# Designing a minibinder against an Armillaria tetratricopeptide repeat protein

The surface covered by the binder was a row of helices, with aromatic side chains toward one end and small, polar and acidic ones along the rest. It belongs to a tetratricopeptide repeat-domain-containing protein from Armillaria, and the sequence here may be a single domain. The starting binder, a helical chain of 72 residues, lay across it with its second and third helices.

Target sequence: MENIIINEQFRMAFYFNGDWQRAEYMQYKVLETYKDKFEKNHPKILDALSYLASIYWNQGRWKEAEELQLQVLELRNKVLGEEHPDTLTAMANLTCTYQNQGRWKEAEEVGTASLGIAEQSVRRRTS

Starting binder: MDDELRALYEEAEALLEGGPDDRFARRYALVFLEAVEAVRARGRLWDLPPLIAFGRYAIRRIRRRQREARRR

The two are predicted to dock like this:
Amino acid sequence: MENIIINEQFRMAFYFNGDWQRAEYMQYKVLETYKDKFEKNHPKILDALSYLASIYWNQGRWKEAEELQLQVLELRNKVLGEEHPDTLTAMANLTCTYQNQGRWKEAEEVGTASLGIAEQSVRRRTS
Amino acid sequence: MDDELRALYEEAEALLEGGPDDRFARRYALVFLEAVEAVRARGRLWDLPPLIAFGRYAIRRIRRRQREARRR
């Protein structure tokens, strides 16, 4: 299956039906295709890694999800900046993975990494 | 799932408006709200399950901080 659109459609179908093993298989095919087409830091690569992390997360594979989520967070921060909503989504996802492992200190450290940015945004909403 | 996400979003907004000036609690609520906006804007539905779990945690943390502030 070499067509990226078809592979993405199968992955989506398996993911939302809870067939995590087949979703994982299809997501590896999607990721292989994206790595052939795009640079390592390209948004489509990062989205594909995040999708794979979500598949692992739904399987309870916390360490595997964490490894990918750290990559996504680091690279989105570098490319988009720590204020970008996509970077904040990666922070939330990693925080959740630490929480599911009972690693409350790591979860808090990730969640507070951009306190200055979060504080400024809250002032805009509440002012 | 969609109903729960909406409820968490509304509760986080209310807590930012009326909650204590606790930098950690405000941080969690802001990250949740911004992440929900990003997920909806880009259609990243695969981010929703962990984001909902994060939102539950954020609400619990804010409420715990409010209880502690009242006892002091």
């Amino acid at each position: 299956m070499e067509n990226i659109i078809i592979n993405e459609q199968f992955r989506m179908a398996f993911y939302f039906n809870g067939d995590w093993q087949r979703a994982e298989y299809m997501q590896y095919k999607v990721l292989e295709t994206y790595k052939d087409k795009f640079e390592k830091n390209h948004p489509k690569i990062l989205d594909a890694l995040s999708y794979l992390a979500s598949i692992y997360w739904n399987q309870g594979r916390w360490k595997e999800a964490e490894e990918l989520q750290l990559q996504v967070l680091e690279l989105r921060n570098k490319v988009l900046g720590e204020e970008h909503p996509d970077t904040l989504t990666a922070m939330a996802n990693l925080t959740c993975t630490y929480q599911n492992q009972g690693r409350w200190k790591e979860a808090e450290e990730v969640g507070t990494a951009s306190l200055g940015i979060a504080e400024q945004s809250v002032r805009r909403r509440t002012s | 799932m969609d109903d729960e996400l909406r409820a968490l979003y509304e509760e986080a907004e209310a807590l930012l408006e009326g909650g204590p000036d606790d930098r950690f609690a405000r941080r969690y609520a802001l990250v949740f709200l911004e992440a929900v906006e990003a997920v909806r804007a880009r259609g990243r539905l695969w981010d929703l399950p962990p984001l909902i779990a994060f939102g539950r945690y954020a609400i619990r943390r804010i409420r715990r901080r409010q209880r502690e502030a009242r006892r002091r």

The structures and effects on binding described here are a prediction model's presumably sensible estimates, and none was measured. Every change was made in the binder, and each design was compared with the parent sequence, the best one up to that point.

## 1. Leu16Phe and Arg26Leu

Leu16Phe in the first helix and Arg26Leu in the second were together predicted to diminish binding. Neither position touched the target consistently before or after, so the contacts offered no explanation.

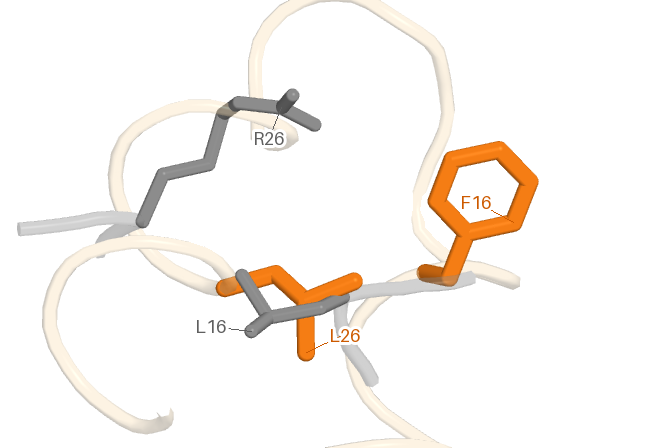
Leu16Phe and Arg26Leu, with the old binder overlaid on the new pose, old side chains gray, new ones orange and no target residue (blue in close-ups) near enough to draw. Dashes in these pictures mark polar contacts in a single prediction; some don't hold up in repeat predictions, and the text doesn't count them.

## 2. Pro50Gln

Pro50Gln, in the third helix, was predicted to boost binding. Proline had rested against the target's Trp57, Asn93 and Cys96. Glutamine stayed against Trp57 and Asn93 and hydrogen-bonded to the target's Gln69, while binder Trp46 gained a hydrogen bond to target Ser50. The longer, polar side chain probably suited this site, and removing proline may have relaxed the helix. This design became the parent sequence.

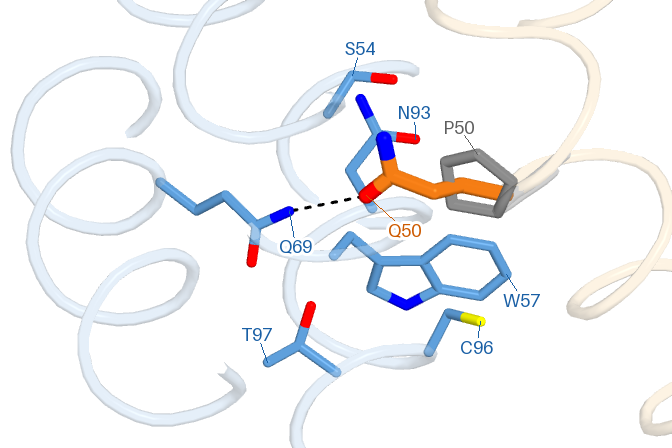
Pro50Gln with target Trp57, Gln69, Asn93 and Cys96.

## 3. Leu45Asp and Trp46Phe

Pairing Leu45Asp with Trp46Phe, early in the third helix, was expected to hurt binding. Aspartate still met the target's Phe16, though a charge is a poor partner for that ring. Phenylalanine kept the backbone hydrogen bonds to target Tyr15 and Ser54 but lost the bond to Ser50 and the packing against Asp47 and Ser54. Either change could have been responsible.

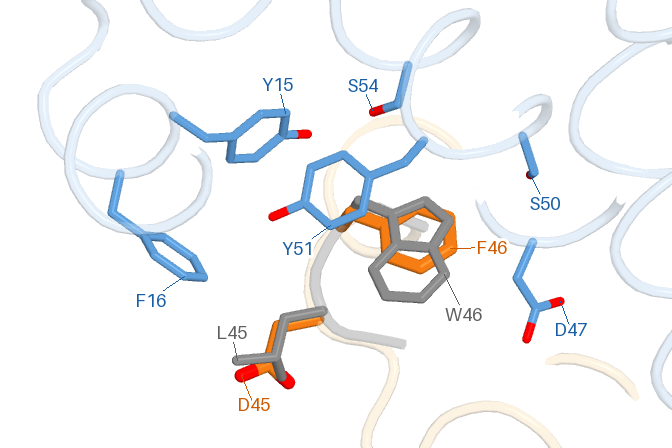
Leu45Asp and Trp46Phe with target Tyr15, Phe16, Asp47 and Ser50.

## 4. Arg42Lys and Trp46Phe

Arg42Lys with Trp46Phe was computed to be strongly unfavorable. Arg42, in the second helix, had formed a salt bridge with the target's Asp86. The new design could not be placed reliably on the target, so the fate of individual contacts was unknown.

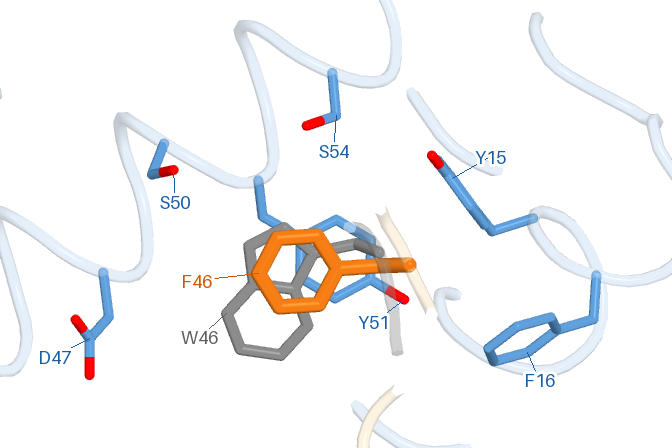
Trp46Phe with target Tyr15, Ser50 and Tyr51.

## 5. Phe24Ile and Arg65Lys

Phe24Ile and Arg65Lys together were expected to help binding. In the second helix, phenylalanine had leaned on the target's Leu115, whereas isoleucine lay against Glu108 and Thr112. Position 65, in the third helix, had no lasting contact in either form. The more compact isoleucine may have fitted better, but its effect was not isolated. Both changes joined the parent sequence.

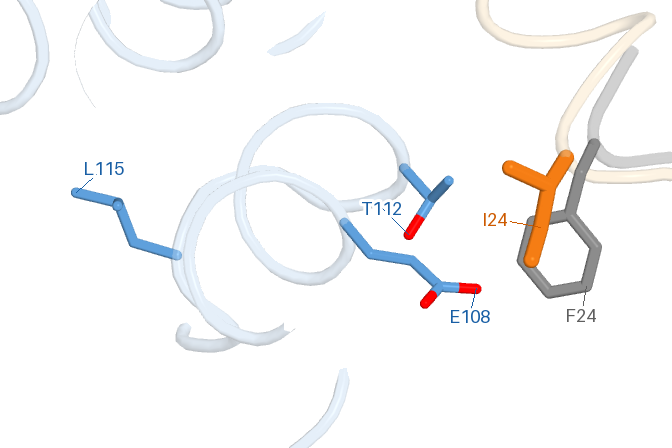
Phe24Ile with target Glu108, Thr112 and Leu115.

## 6. Trp46Phe

On its own, Trp46Phe was predicted to diminish binding sharply. The smaller ring no longer reached the target's Asp47 and, lacking the indole NH, could not donate a hydrogen bond to Ser50. The binder's own Asp47 also lost its bond to that serine. A new bond from binder Gln50 to target Ser54 apparently did not compensate.

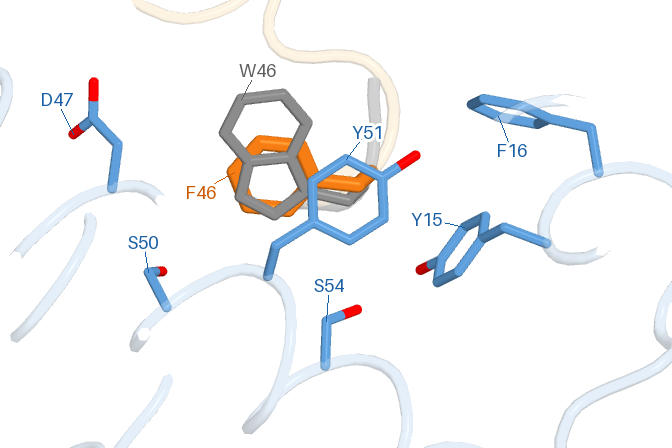
Trp46Phe with target Asp47, Ser50 and Ser54.

## 7. Ala35His and Leu45Trp

A large drop in binding was predicted for Ala35His with Leu45Trp. In the second helix, histidine added target Ala92 to alanine's contact with Thr89. Tryptophan spread beyond target Phe16 to Met12, Tyr15 and Tyr51. However, binder Trp46 lost its bond to target Ser50, and binder Asp47 left target Thr89, suggesting that the added bulk displaced its neighbors.

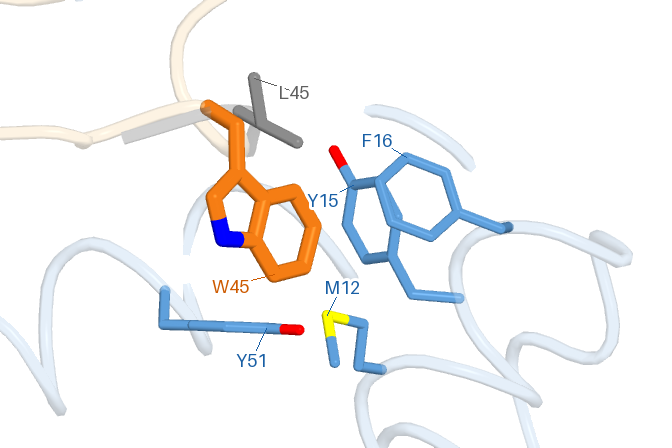
Leu45Trp with target Met12, Tyr15, Phe16 and Tyr51.

## 8. Val31Ile and Trp46Tyr

Val31Ile and Trp46Tyr were computed to be unfavorable as a pair. Isoleucine, in the second helix, added target Ala92 and Gly111 to valine's contact with Leu88. Tyrosine hydrogen-bonded to the backbone of target Asp47, but both it and binder Asp47 lacked the parent's bonds to target Ser50. Those losses may have outweighed the extra packing.

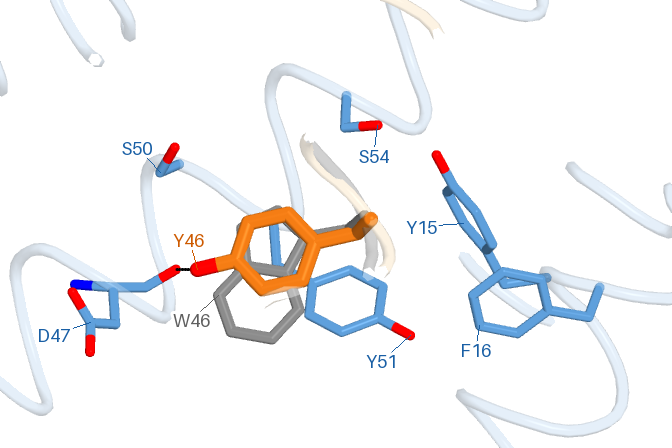
Trp46Tyr with target Tyr15, Asp47 and Ser50.

## 9. Arg27Lys and Tyr57Gln

Combining Arg27Lys with Tyr57Gln was expected to hurt binding considerably. Arg27, in the second helix, had lain against the target's Thr112, while lysine found no stable partner. Glutamine, in the third helix, still touched target Gln99 but offered no aromatic face. Either loss could have mattered.

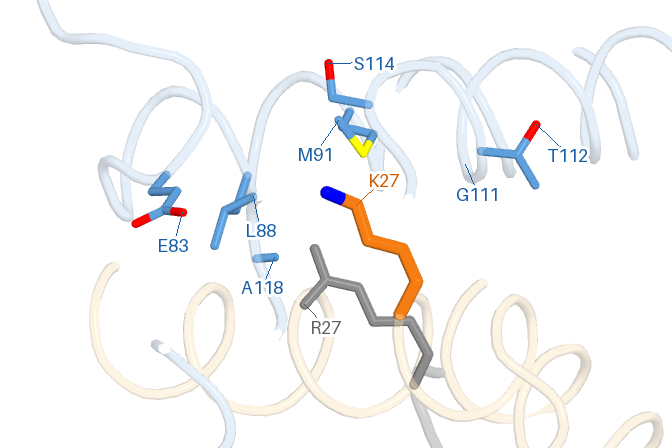
Arg27Lys with target Gly111, Thr112 and Ser114.

## 10. Tyr28Arg

Tyr28Arg, in the second helix, was predicted to diminish binding. Tyrosine had covered the target's Gly111, whereas arginine only grazed Glu108, and binder Ile24 came away from target Thr112. A flat ring probably suited this shallow patch better than a flexible, charged chain.

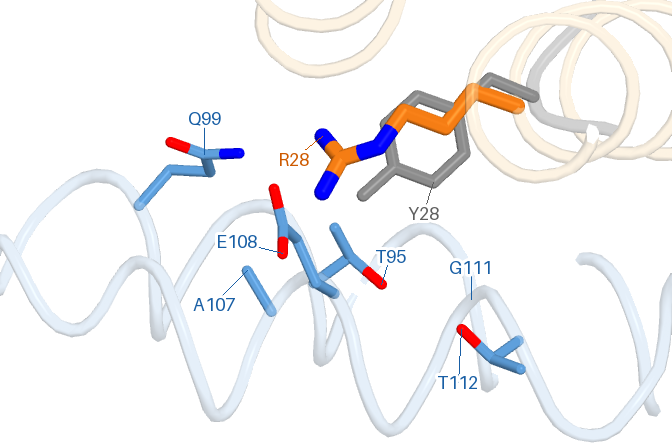
Tyr28Arg with target Glu108, Gly111 and Thr112.

## 11. Ala38Glu and Arg44Ser

Ala38Glu with Arg44Ser was computed to be highly unfavorable, and no dependable binding position emerged. Ala38, in the second helix, had sat against the target's Pro85, while Arg44, in the following loop, had made salt bridges to target Asp47 and Asp86. Adding negative charge and removing positive charge beside this acidic patch was a plausible cause.

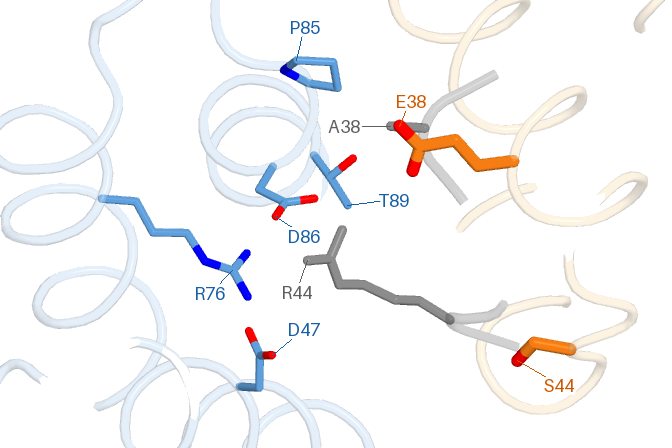
Ala38Glu and Arg44Ser with target Asp47, Pro85 and Asp86.

## 12. Arg42Lys and Ala53Thr

Arg42Lys together with Ala53Thr was predicted to boost binding. Lysine preserved the salt bridge to the target's Asp86, though not arginine's packing against it. In the third helix, threonine touched target Trp57 as alanine had, perhaps more snugly. The contacts did not reveal which change mattered, and both passed into the parent sequence.

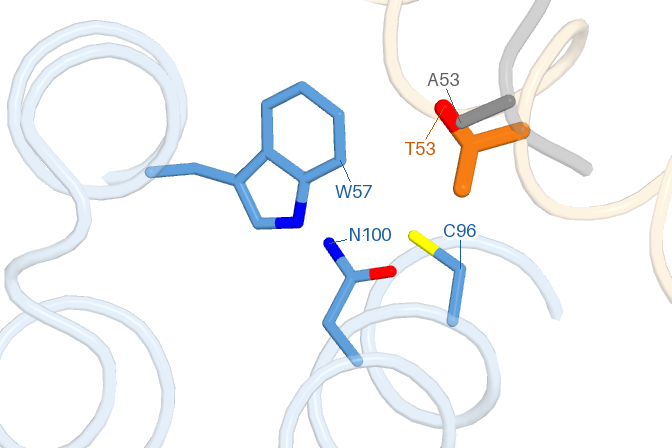
Ala53Thr with target Trp57, Cys96 and Asn100.

## 13. Trp46Phe

In the updated parent sequence, Trp46Phe was expected to hurt binding substantially. Phenylalanine kept target Tyr15 and Tyr51 but no longer packed against Asp47, Ser50 or Ser54. Binder Val31, Asp47 and Gln50 also lost contact with target Ala92, Ser50 and Cys96, respectively. The parent's tryptophan lacked its Ser50 hydrogen bond here, so the ring's size probably mattered too.

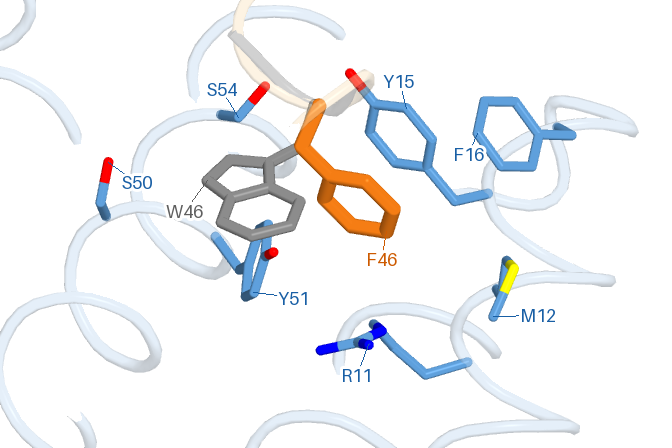
Trp46Phe with target Tyr15, Ser50, Tyr51 and Ser54.

## 14. Tyr28Arg and Trp46Phe

Tyr28Arg plus Trp46Phe was predicted to diminish binding greatly, leaving no trustworthy model of the complex. In this parent, Tyr28 had rested on the target's Thr95. Each change had been computed to be unfavorable alone, and together they probably loosened separate parts of the interface.

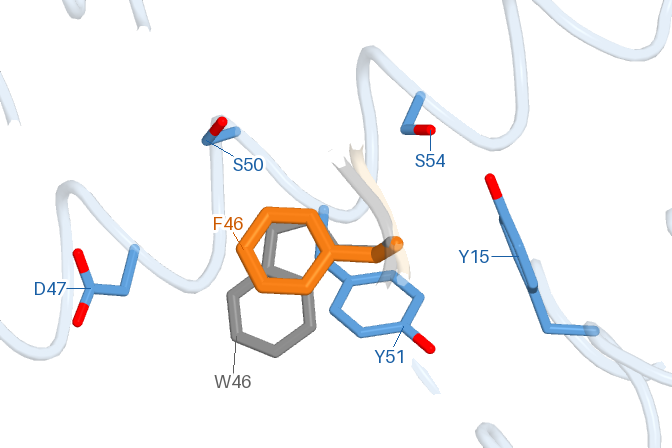
Trp46Phe with target Tyr15, Asp47 and Tyr51.

## 15. Gly18Glu and Trp46Phe

With Gly18Glu and Trp46Phe, predicted binding was essentially unchanged, and the parent sequence was retained. Loop position 18 made no persistent contact before or after. Phenylalanine again lost packing, and binder Arg27 lost its hydrogen bond to the backbone of target Gly111. Binder Tyr28, however, gained bonds to the backbone of target Ala107 and Glu108, and binder Pro49 met target Trp57. These gains may have offset the losses, though how the loop change could produce them was unclear.

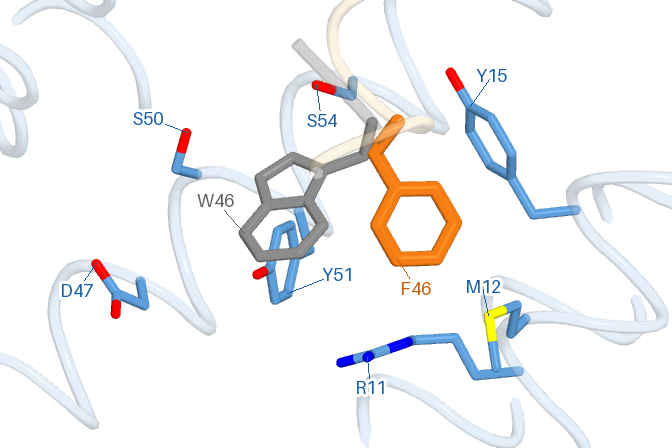
Trp46Phe with target Tyr15, Tyr51 and Ser54.

## 16. Tyr28Arg and Tyr57Phe

Tyr28Arg with Tyr57Phe was computed to be markedly unfavorable. Arginine gave up tyrosine's contact with target Thr95 and just brushed Glu108. Phe57 stayed on target Gln99 but lost Trp104 and, having no hydroxyl, the hydrogen bond to Asn100. Its share of the penalty was not isolated.

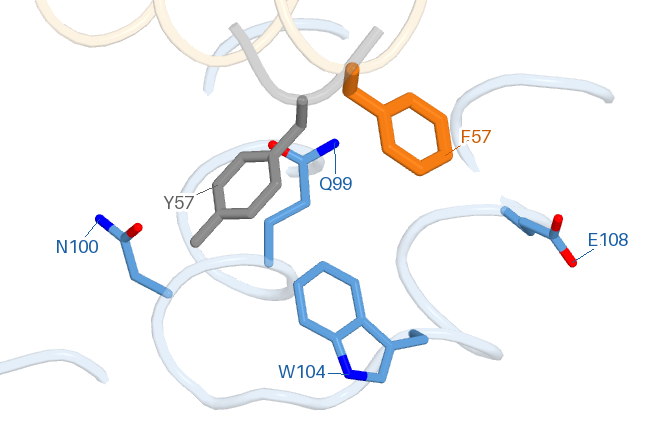
Tyr57Phe with target Gln99, Asn100 and Trp104.

## 17. Trp46Phe and Thr53Gln

Trp46Phe with Thr53Gln was expected to hurt binding. Glutamine kept target Trp57 and added hydrogen bonds to Gln99, Asn100 and the Cys96 backbone. Phenylalanine reached target Arg11 but left Asp47 and Ser50. The predicted loss was milder than for Trp46Phe alone, so glutamine may have partly compensated.

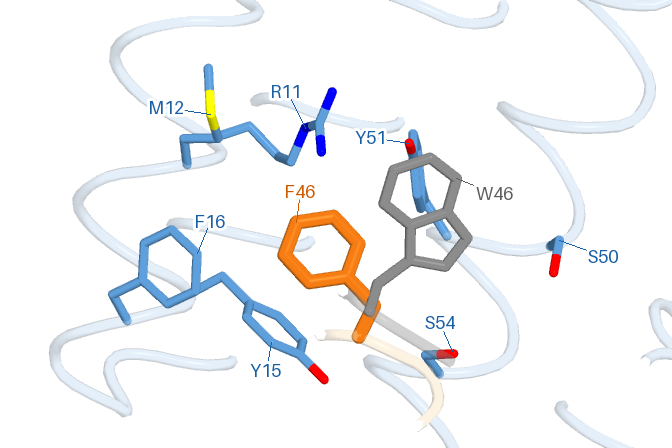
Trp46Phe with target Arg11, Tyr15, Ser50 and Tyr51.

## What this target wants from a binder

Design 12 was the best overall, carrying Phe24Ile, Arg42Lys, Pro50Gln, Ala53Thr and Arg65Lys. It was predicted to bind far better than the starting binder, with a confidently modelled interface.

Final binder: MDDELRALYEEAEALLEGGPDDRIARRYALVFLEAVEAVRAKGRLWDLPQLITFGRYAIRRIRRKQREARRR

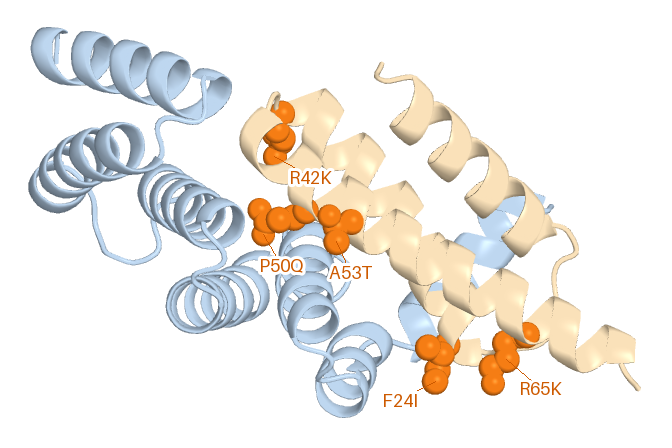
The final complex, with the target pale blue, the binder pale orange and changed side chains as orange spheres.

The predictions most clearly favored tryptophan at binder position 46, against the target's Tyr15, Asp47, Ser50, Tyr51 and Ser54. Designs with another ring there at best broke even. They also favored glutamine at 50, reaching target Gln69, and tyrosine at 28, near target Thr95 and Gly111.

The remaining preferences rested on paired changes or contacts alone. The models favored positive charges at binder positions 42 and 44, facing the target's acidic Asp47 and Asp86 patch. They kept binder Asp47 bonded to target Ser50 and Asn93, Arg27 to the backbone of target Gly111 and Ser114, Tyr57 to target Asn100, and Arg61 to target Glu108. Modest side chains suited the packing positions: Ile24, Val31, Ala35, Ala38, Leu45 and Thr53.

The predictions argued against shrinking Trp46 or putting arginine at 28. More tentatively, they disfavored extra bulk at 35 and 45, replacing Tyr57, and making the binder more negative beside the target's acidic patch.